Student: Which surface of this target, an ester cyclase from Gammaproteobacteria, does the nanobody cover?

The target sequence is MTAERLIRAFYQDVITADDLSRVPELFSRSFVLHGPPGSPIVPARTEGIEAFSEVLGAFMETFDVDVCIDEIMEEGELASARLTVKVTQRKPFLGLDSIGKQAEYSATNFFRVGDGQIQEEWMTEDFPGMLMQLGCRLHGPDGKLVA

The starting nanobody is QVQLVESGGGLVQAGGSLRLSCAASGNIHTPLVAGWYRQTPGSQRELVATISLATLVGAGNTNYVDSVKGRFTISGDNAKNTVYLQMSSLKPEDTAVYYCNLFDLDPEERDLYLYWGQGTQVTVSS

Computed backbone of the complex, before any changes:
Amino acid sequence: MTAERLIRAFYQDVITADDLSRVPELFSRSFVLHGPPGSPIVPARTEGIEAFSEVLGAFMETFDVDVCIDEIMEEGELASARLTVKVTQRKPFLGLDSIGKQAEYSATNFFRVGDGQIQEEWMTEDFPGMLMQLGCRLHGPDGKLVA
Amino acid sequence: QVQLVESGGGLVQAGGSLRLSCAASGNIHTPLVAGWYRQTPGSQRELVATISLATLVGAGNTNYVDSVKGRFTISGDNAKNTVYLQMSSLKPEDTAVYYCNLFDLDPEERDLYLYWGQGTQVTVSS
């Protein structure tokens, strides 16, 4: 399976379809996810498809997720996907009770593919933008509102 | 308002160890992430380590810049509202001002706060 086909199946058949059953087909058993450092949404590092399915499942239980793939580029074993992600909050998280609130944010995720499976992913996702659209306000070091 | 105060810096010989502390005081709500950063004159502030204090799947996940992996350990003590950086096998290249930060969420008011400490000097001599 090509990198483009793997990535499209991941975003369409797993995330948007809300169905984890294809994760073992699309991802290596030794898959490593690199989350954004310091993110309150996902851990900075997740090893193995079992831990990955837990992280992905928690996100998909918390949000109804619809991913639009804007571009995919691939070269050799590497690929990137530029995305527009739409979320609707389904459950409270981190004490935020914003059920029904929606956010739309961009993501650019980088992948390493080998042996017909996704081996590694680096996330660059605008989770701060997501949180602000869900109603959070950001304050700087002096306590003053920034955004 | 939250204040972060770093302590534990100082002068140490190469190969030595230091433990930095970052104590938070004031109206802390839901700490999400804490981190240690360092800066030398003329450079941008560099990430050293982070620790998740809350995520969708729990807490305690750590991340390190490659140059400190295996030598530095970030940890937290929720009872004391304190984050630590245990530094070992120190090198002259680790000389910098070290800053901690804290990302705190007030879920009732939906306010996200980013706090920084004032910094503590670490100097590693040959």
């Amino acid at each position: 399976m090509t990198a483009e086909r793997l990535i499209r199946a991941f975003y369409q058949d797993v995330i948007t379809a809300d169905d984890l059953s294809r994760v073992p087909e699309l991802f290596s058993r030794s898959f490593v996810l690199h989350g954004p450092p310091g993110s309150p949404i996902v851990p900075a590092r997740t090893e193995g498809i079992e831990a990955f399915s837990e992280v992905l499942g928690a996100f998909m239980e918390t949000f109804d997720v619809d991913v639009c793939i804007d571009e995919i580029m691939e070269e050799g074993e590497l690929a990137s996907a530029r995305l527009t992600v739409k979320v609707t909050q389904r459950k409270p998280f981190l004490g935020l009770d914003s059920i029904g609130k929606q956010a739309e944010y961009s993501a650019t995720n980088f992948f390493r593919v080998g042996d017909g499976q996704i081996q590694e992913e680096w996330m660059t996702e605008d989770f701060p933008g997501m949180l602000m659209q869900l109603g959070c306000r950001l304050h700087g070091p002096d306590g003053k509102l920034v955004a | 308002q939250v204040q972060l105060v770093e302590s534990g810096g100082g002068l140490v010989q190469a190969g030595g160890s230091l433990r930095l502390s970052c104590a938070a005081s004031g109206n802390i709500h839901t700490p999400l992430v804490a981190g240690w950063y360092r800066q030398t004159p003329g450079s941008q502030r560099e990430l050293v380590a982070t620790i998740s204090l809350a995520t969708l799947v729990g807490a305690g996940n750590t991340n390190y810049v490659d140059s400190v992996k295996g030598r530095f350990t970030i940890s937290g003590d929720n009872a004391k509202n304190t984050v630590y950086l245990q530094m070992s096998s120190l090198k002259p290249e680790d000389t910098a001002v070290y800053y901690c930060n804290l990302f705190d969420l007030d879920p009732e008011e939906r306010d996200l706060y980013l706090y920084w400490g004032q910094g503590t000097q670490v100097t590693v001599s040959s």

Tutor: Mostly loops and a short strand. The binder's CDR1, CDR2 and nearby framework lie along the target's proline-rich loop from Gly38 to Ala44, with CDR2 reaching the helix that carries Phe59. CDR3 covers the target's loop around Leu94 and its strand from Arg137 to His139. Numbering is sequential along each chain, with no antibody scheme. Every structure and outcome here is a computed prediction, not a laboratory measurement.

Student: Call the best design so far the template. Would glycine in place of the binder's Leu112, in CDR3, outperform it?

Tutor: No, it is predicted to bind far worse. Leu112 rests against the target's Leu131, Cys136 and Leu138, while its backbone hydrogen-bonds to Arg137 and His139. The variant has no reliable pose. Glycine removes the hydrophobic side chain and probably loosens the backbone pairing too.

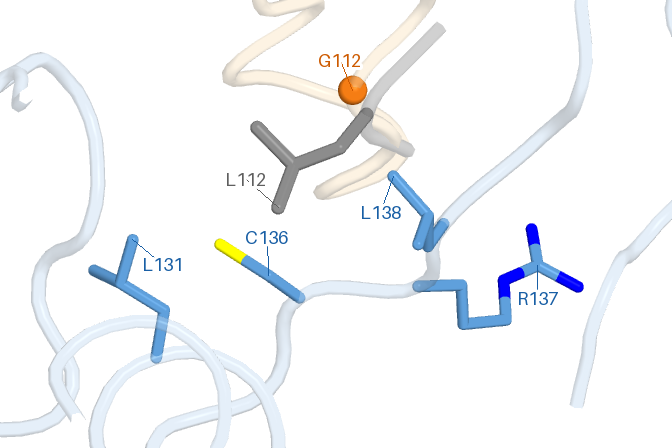
Glycine in place of Leu112, near the target's Leu131, Cys136, Arg137 and Leu138, with the old side chain gray, the new residue orange and the target blue. In every panel, a dashed line is a polar contact in that particular model; some don't hold up in repeat predictions, and the text doesn't count them.

Student: Is complex formation favoured by arginine in place of Pro107, also in CDR3?

Tutor: Disfavoured, the prediction says. Both residues touch the target's Gly95. Elsewhere, the binder's Glu109 gains a salt bridge to Arg137, but its Asn61 loses hydrogen bonds to the backbone of Ala44 and Arg45, its Leu112 leaves Leu131, and its Lys69 nears the like-charged Arg45. Replacing a rigid proline may shift how the whole binder sits.

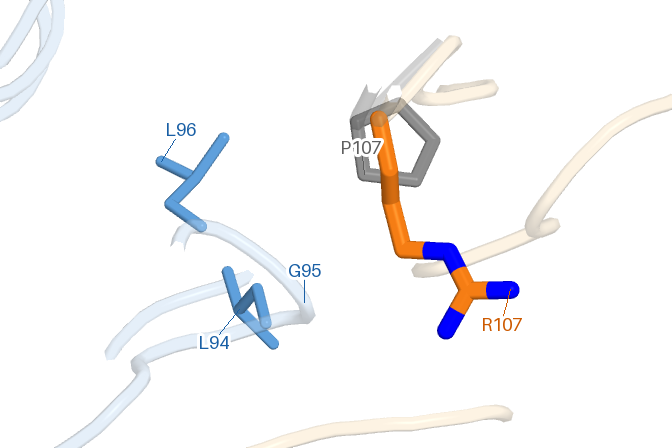
Arginine in place of Pro107, beside the target's Leu94, Gly95 and Leu96.

Student: How does histidine in place of Leu112 rank against the template?

Tutor: Far below it in predicted binding. No dependable pose emerges to replace leucine's contacts. A flat, polar ring is presumably a poor match for the hydrophobic patch of the target's Leu131, Cys136 and Leu138.

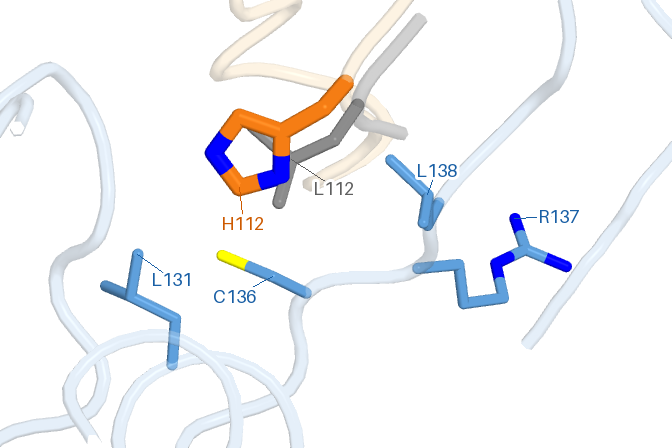
Histidine in place of Leu112, with the target's Leu131, Cys136, Arg137 and Leu138.

Student: True or false: leucine in place of Pro107 would beat the template.

Tutor: False, it is expected to do much worse. Proline touches only the target's Gly95, and the variant cannot be placed with confidence. That small contact hardly explains such a drop, so the loop's shape may be what suffers.

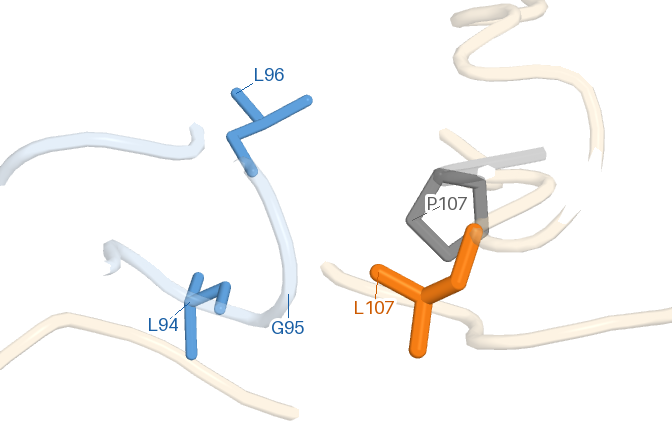
Leucine in place of Pro107, near the target's Leu94, Gly95 and Leu96.

Student: Does tryptophan in place of Leu112 help or hinder the complex?

Tutor: It hinders it in the model, though less than glycine or histidine. Again the pose is uncertain. Tryptophan offers hydrophobic surface for the target's Leu131 and Leu138, but may be too bulky. Together, the three swaps suggest that this spot suits a medium-sized aliphatic side chain.

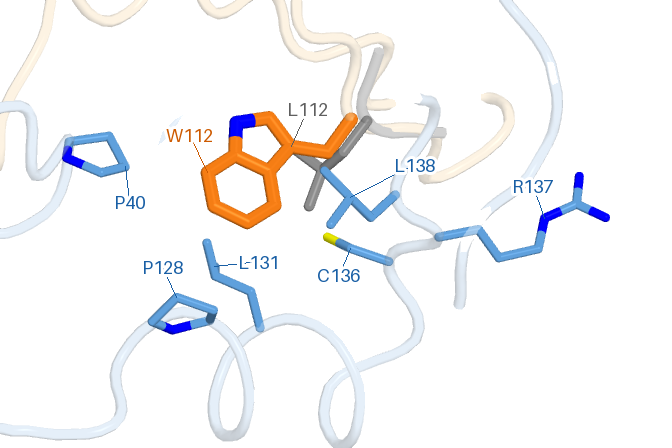
Tryptophan in place of Leu112, among the target's Pro40, Pro128, Leu131, Cys136, Arg137 and Leu138.

Student: Where does serine in place of Arg110, in CDR3, rank?

Tutor: Below the template in predicted binding. Arg110 hydrogen-bonds to the target's Ser98 and the backbone of Asp97, lies against Gly135 and Cys136, and pairs its own backbone with Arg137. The serine variant lacks a trustworthy pose. Serine can form hydrogen bonds, but is probably too short to bridge these two target segments.

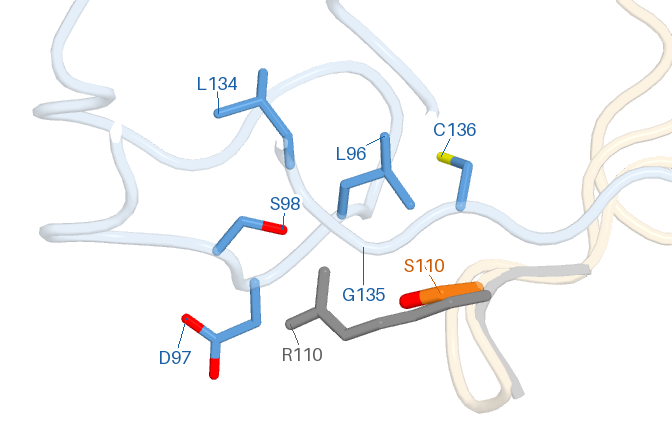
Serine in place of Arg110, near the target's Leu96 to Ser98 and Leu134 to Cys136.

Student: Would aspartate in place of Arg110 outperform the template?

Tutor: No, its computed binding is far poorer, with no settled pose. Aspartate lacks arginine's reach and hydrogen-bond donors. It would also put negative charge near the target's Asp97 and backbone carbonyls, which may explain why it fares worse than serine.

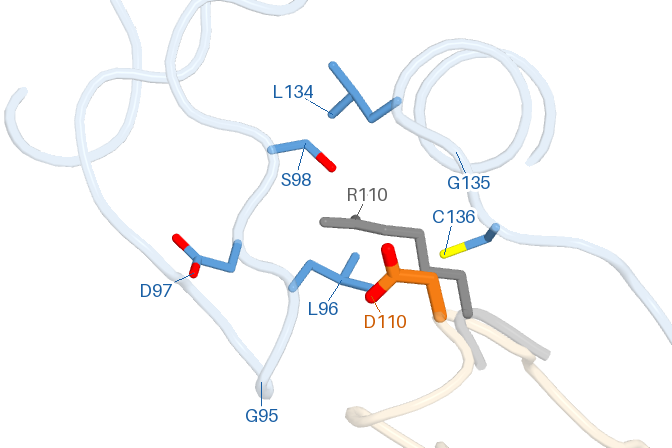
Aspartate in place of Arg110, near the target's Gly95 to Ser98 and Leu134 to Cys136.

Student: Is binding favoured by threonine in place of Leu105, in CDR3?

Tutor: It is predicted to be strongly disfavoured. Leu105 nestles against the target's Leu94 and Leu96, and the variant yields no convincing pose. Shorter and more polar, threonine likely cannot complete that cluster of leucines.

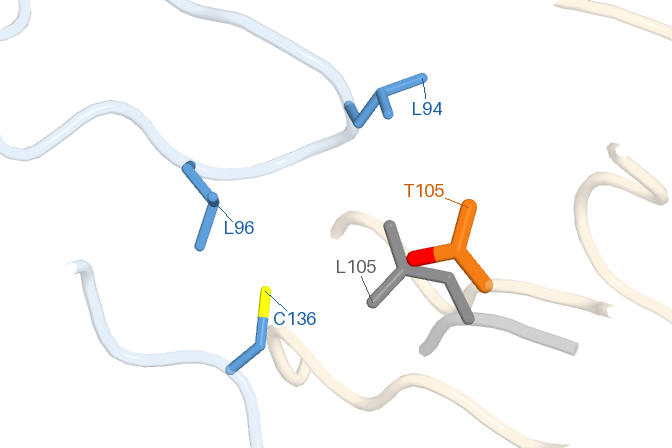
Threonine in place of Leu105, with the target's Leu94, Leu96 and Cys136.

Student: How should isoleucine in place of Leu56, in CDR2, be ranked?

Tutor: About level with the template in predicted binding, so leucine stays. Both residues hydrogen-bond through the backbone to the target's Ile41 and contact Phe59, Thr62 and Phe93. Isoleucine trades packing against Ile41 for Ala58, and the binder's Val33 picks up Pro40. This hydrophobic site seems to accept either isomer.

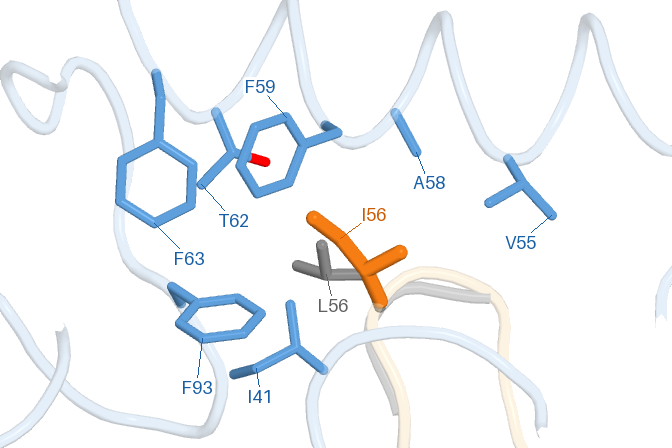
Isoleucine in place of Leu56, among the target's Ile41, Val55, Ala58, Phe59, Thr62, Phe63 and Phe93.

Student: True or false: tyrosine in place of Val57, next door, would beat the template.

Tutor: True in the prediction, and it becomes the new template. Valine touches the target's Pro43 and Val55. Tyrosine leaves Val55 but lies along Pro40, Ile41, Val42 and Pro43, and hydrogen-bonds to the backbone of Ser39. A broad ring with a polar tip plausibly suits a loop offering both prolines and exposed backbone.

Elsewhere, the binder's Val33 meets Pro40, its Leu47 meets Pro37, and its Leu56 gains a backbone hydrogen bond to Pro40. Its Asn61 loses the bonds to Ala44 and Arg45, so those appear dispensable.

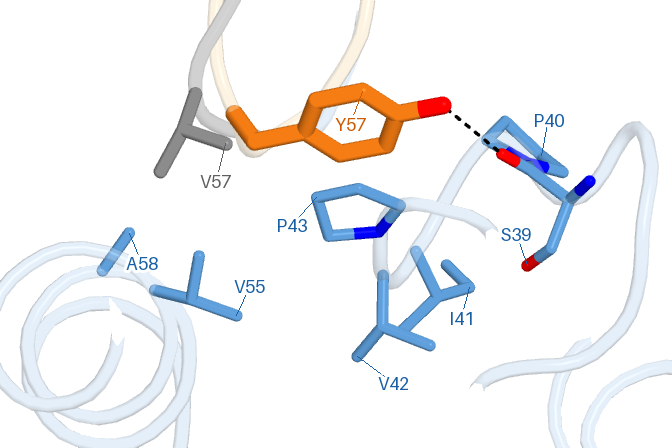
Tyrosine in place of Val57, with the target's Ser39 to Pro43, Val55 and Ala58.

Student: Is the complex favoured by combining aspartate in place of Pro107, phenylalanine in place of Tyr113 and glycine in place of Leu114?

Tutor: It is heavily disfavoured in the model, and no clear pose remains. Before these CDR3 swaps, Pro107 touches the target's Gly95, Tyr113 leans on His139, and Leu114 pairs its backbone with His139. Losing proline and adding glycine could make the loop too flexible, but no single swap can be blamed.

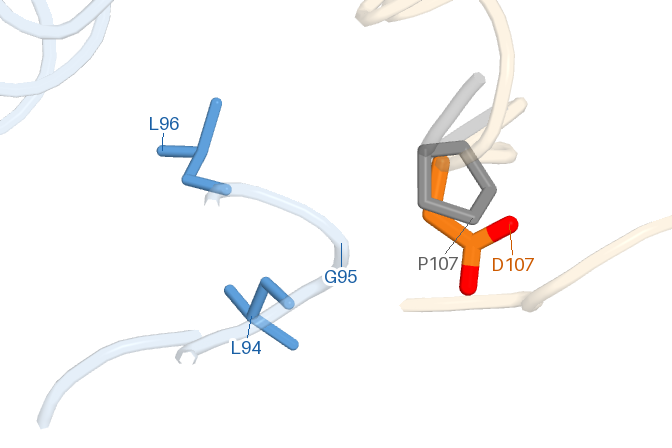
Aspartate in place of Pro107, near the target's Leu94, Gly95 and Leu96.

Student: Where does leucine in place of Phe103, in CDR3, rank?

Tutor: Above the template in predicted binding, and it is carried forward. Phe103, which starts out against the target's Leu138, sits against Pro40 in this template, and leucine keeps that contact. Meanwhile the binder's Leu112 loses touch with Leu131 and Cys136. The contacts don't explain the gain, though a smaller side chain may fit more easily.

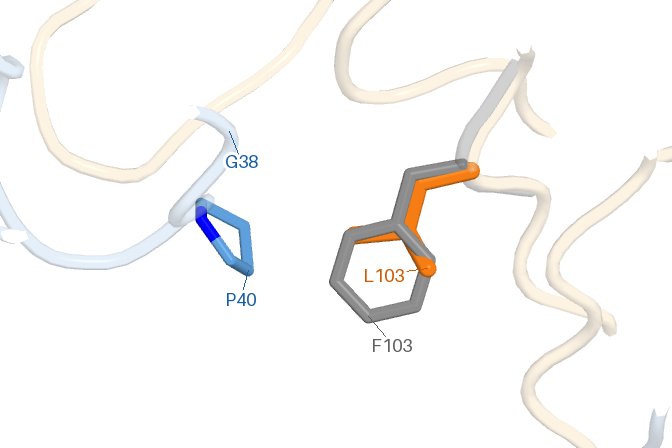
Leucine in place of Phe103, beside the target's Gly38 and Pro40.

Student: Would threonine in place of Val33, lysine in place of Ala54 and valine in place of Pro107 together outperform the template?

Tutor: Yes, they are expected to, and all three join it. In CDR1, Val33 touches the target's Gly38 and Pro40. The similarly shaped threonine gives up Pro40 but keeps Gly38 and adds a hydrogen bond to its backbone. In CDR2, lysine only grazes the target's Leu94, as alanine does, while valine keeps proline's contact with Gly95. The hydrogen bond is a tempting explanation, but no variant isolates it. Evidently proline is not indispensable at 107, at least in this combination.

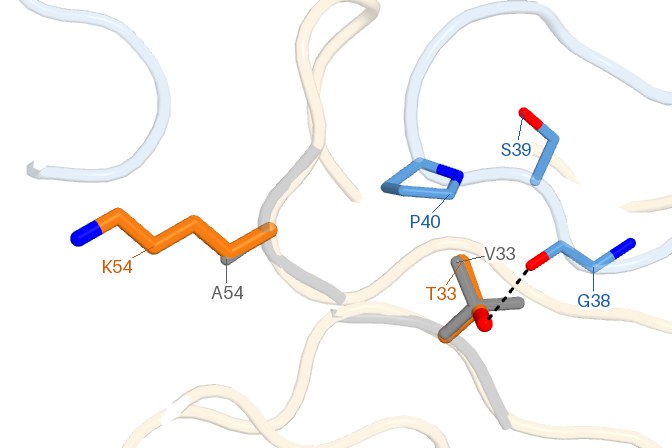
Threonine in place of Val33 and lysine in place of Ala54, with the target's Gly38, Ser39 and Pro40.

Student: Does valine in place of Arg110 favour complex formation?

Tutor: It sharply disfavours it, by the prediction. Arg110 now lies against the target's Leu96 and Gly135, hydrogen-bonds to Ser98 and the backbone of Leu134, and still pairs with Arg137. Valine leaves the pose unresolved. Since short polar, acidic and hydrophobic replacements all lose ground, length and hydrogen-bond donors probably matter here.

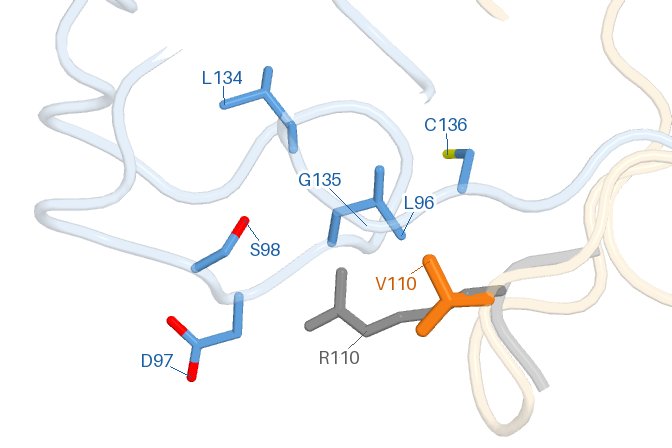
Valine in place of Arg110, near the target's Leu96 to Ser98 and Leu134 to Cys136.

Student: How does phenylalanine in place of Tyr115, in CDR3, rank?

Tutor: Roughly level in modelled binding, so tyrosine stays. Neither residue makes lasting contact with the target, which is probably why removing the hydroxyl matters little.

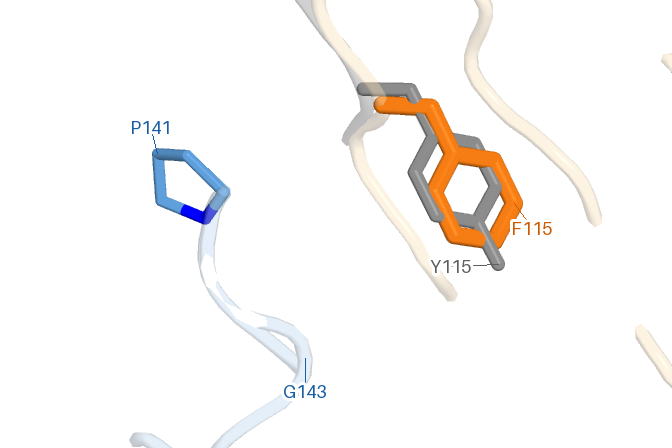
Phenylalanine in place of Tyr115, with the target's Pro141 and Gly143.

Student: True or false: glutamate in place of Leu32, alanine in place of Thr33 and phenylalanine in place of Leu56 would together beat the template.

Tutor: False, predicted binding falls far short, without a credible pose. In the template, Leu32 touches the target's Pro40 and Leu94, Thr33 hydrogen-bonds to Gly38, and Leu56 sits among Ile41, Ala58, Phe59 and Phe93. Glutamate brings charge to a hydrophobic spot, alanine removes the hydroxyl, and phenylalanine may crowd its site. Any of these could contribute.

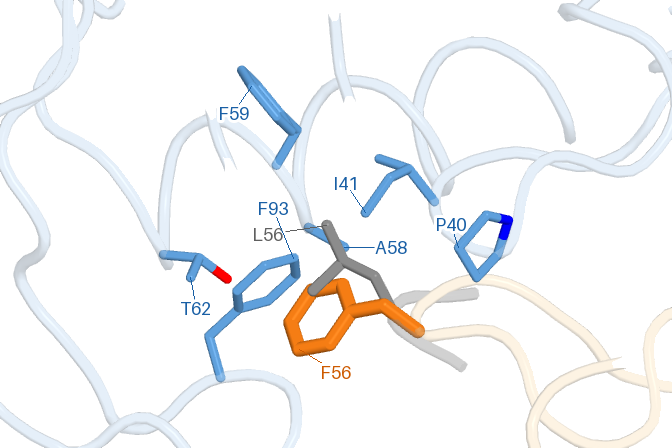
Phenylalanine in place of Leu56, among the target's Pro40, Ile41, Ala58, Phe59, Thr62 and Phe93.

Student: Which design comes out best overall?

Tutor: The one carrying Thr33, Lys54, Tyr57, Leu103 and Val107. It is predicted to bind far better than the starting nanobody, and its interface is modelled with confidence.

Its sequence is QVQLVESGGGLVQAGGSLRLSCAASGNIHTPLTAGWYRQTPGSQRELVATISLKTLYGAGNTNYVDSVKGRFTISGDNAKNTVYLQMSSLKPEDTAVYYCNLLDLDVEERDLYLYWGQGTQVTVSS

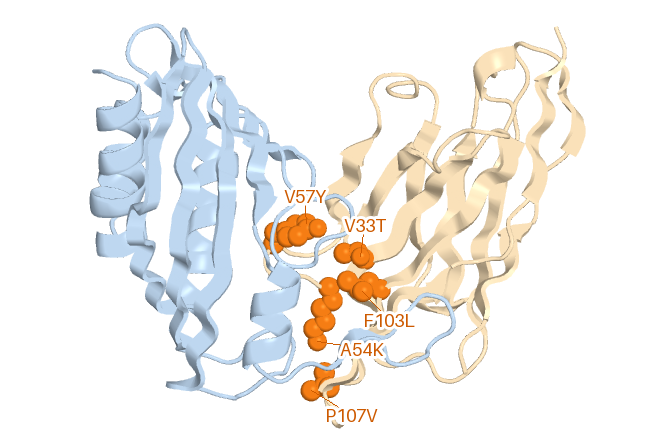
The whole final complex, with the target pale blue, the binder pale orange and the side chains that differ from the start as orange spheres.

Student: So what does this target want from a binder?

Tutor: Along the target's proline-rich loop, the predictions favour tyrosine at binder position 57, leucine over phenylalanine at 103, and leucine or isoleucine at 56, facing Phe59 and Phe93. Leu32 and Thr33 also fit there, though neither is tested alone.

In CDR3, they favour leucine at 105 against the target's Leu94 and Leu96, a long, hydrogen-bonding arginine at 110, and leucine at 112 beside the target's Leu138. The backbone at 110 and 112 pairs with the target's strand, while the binder's acidic Glu109 and Asp111 meet its Arg137.

They argue against short or acidic residues at 110, against glycine, histidine or tryptophan at 112, and against threonine at 105. Position 107 needs care: arginine and leucine each lower predicted binding, and valine is supported only alongside two other swaps.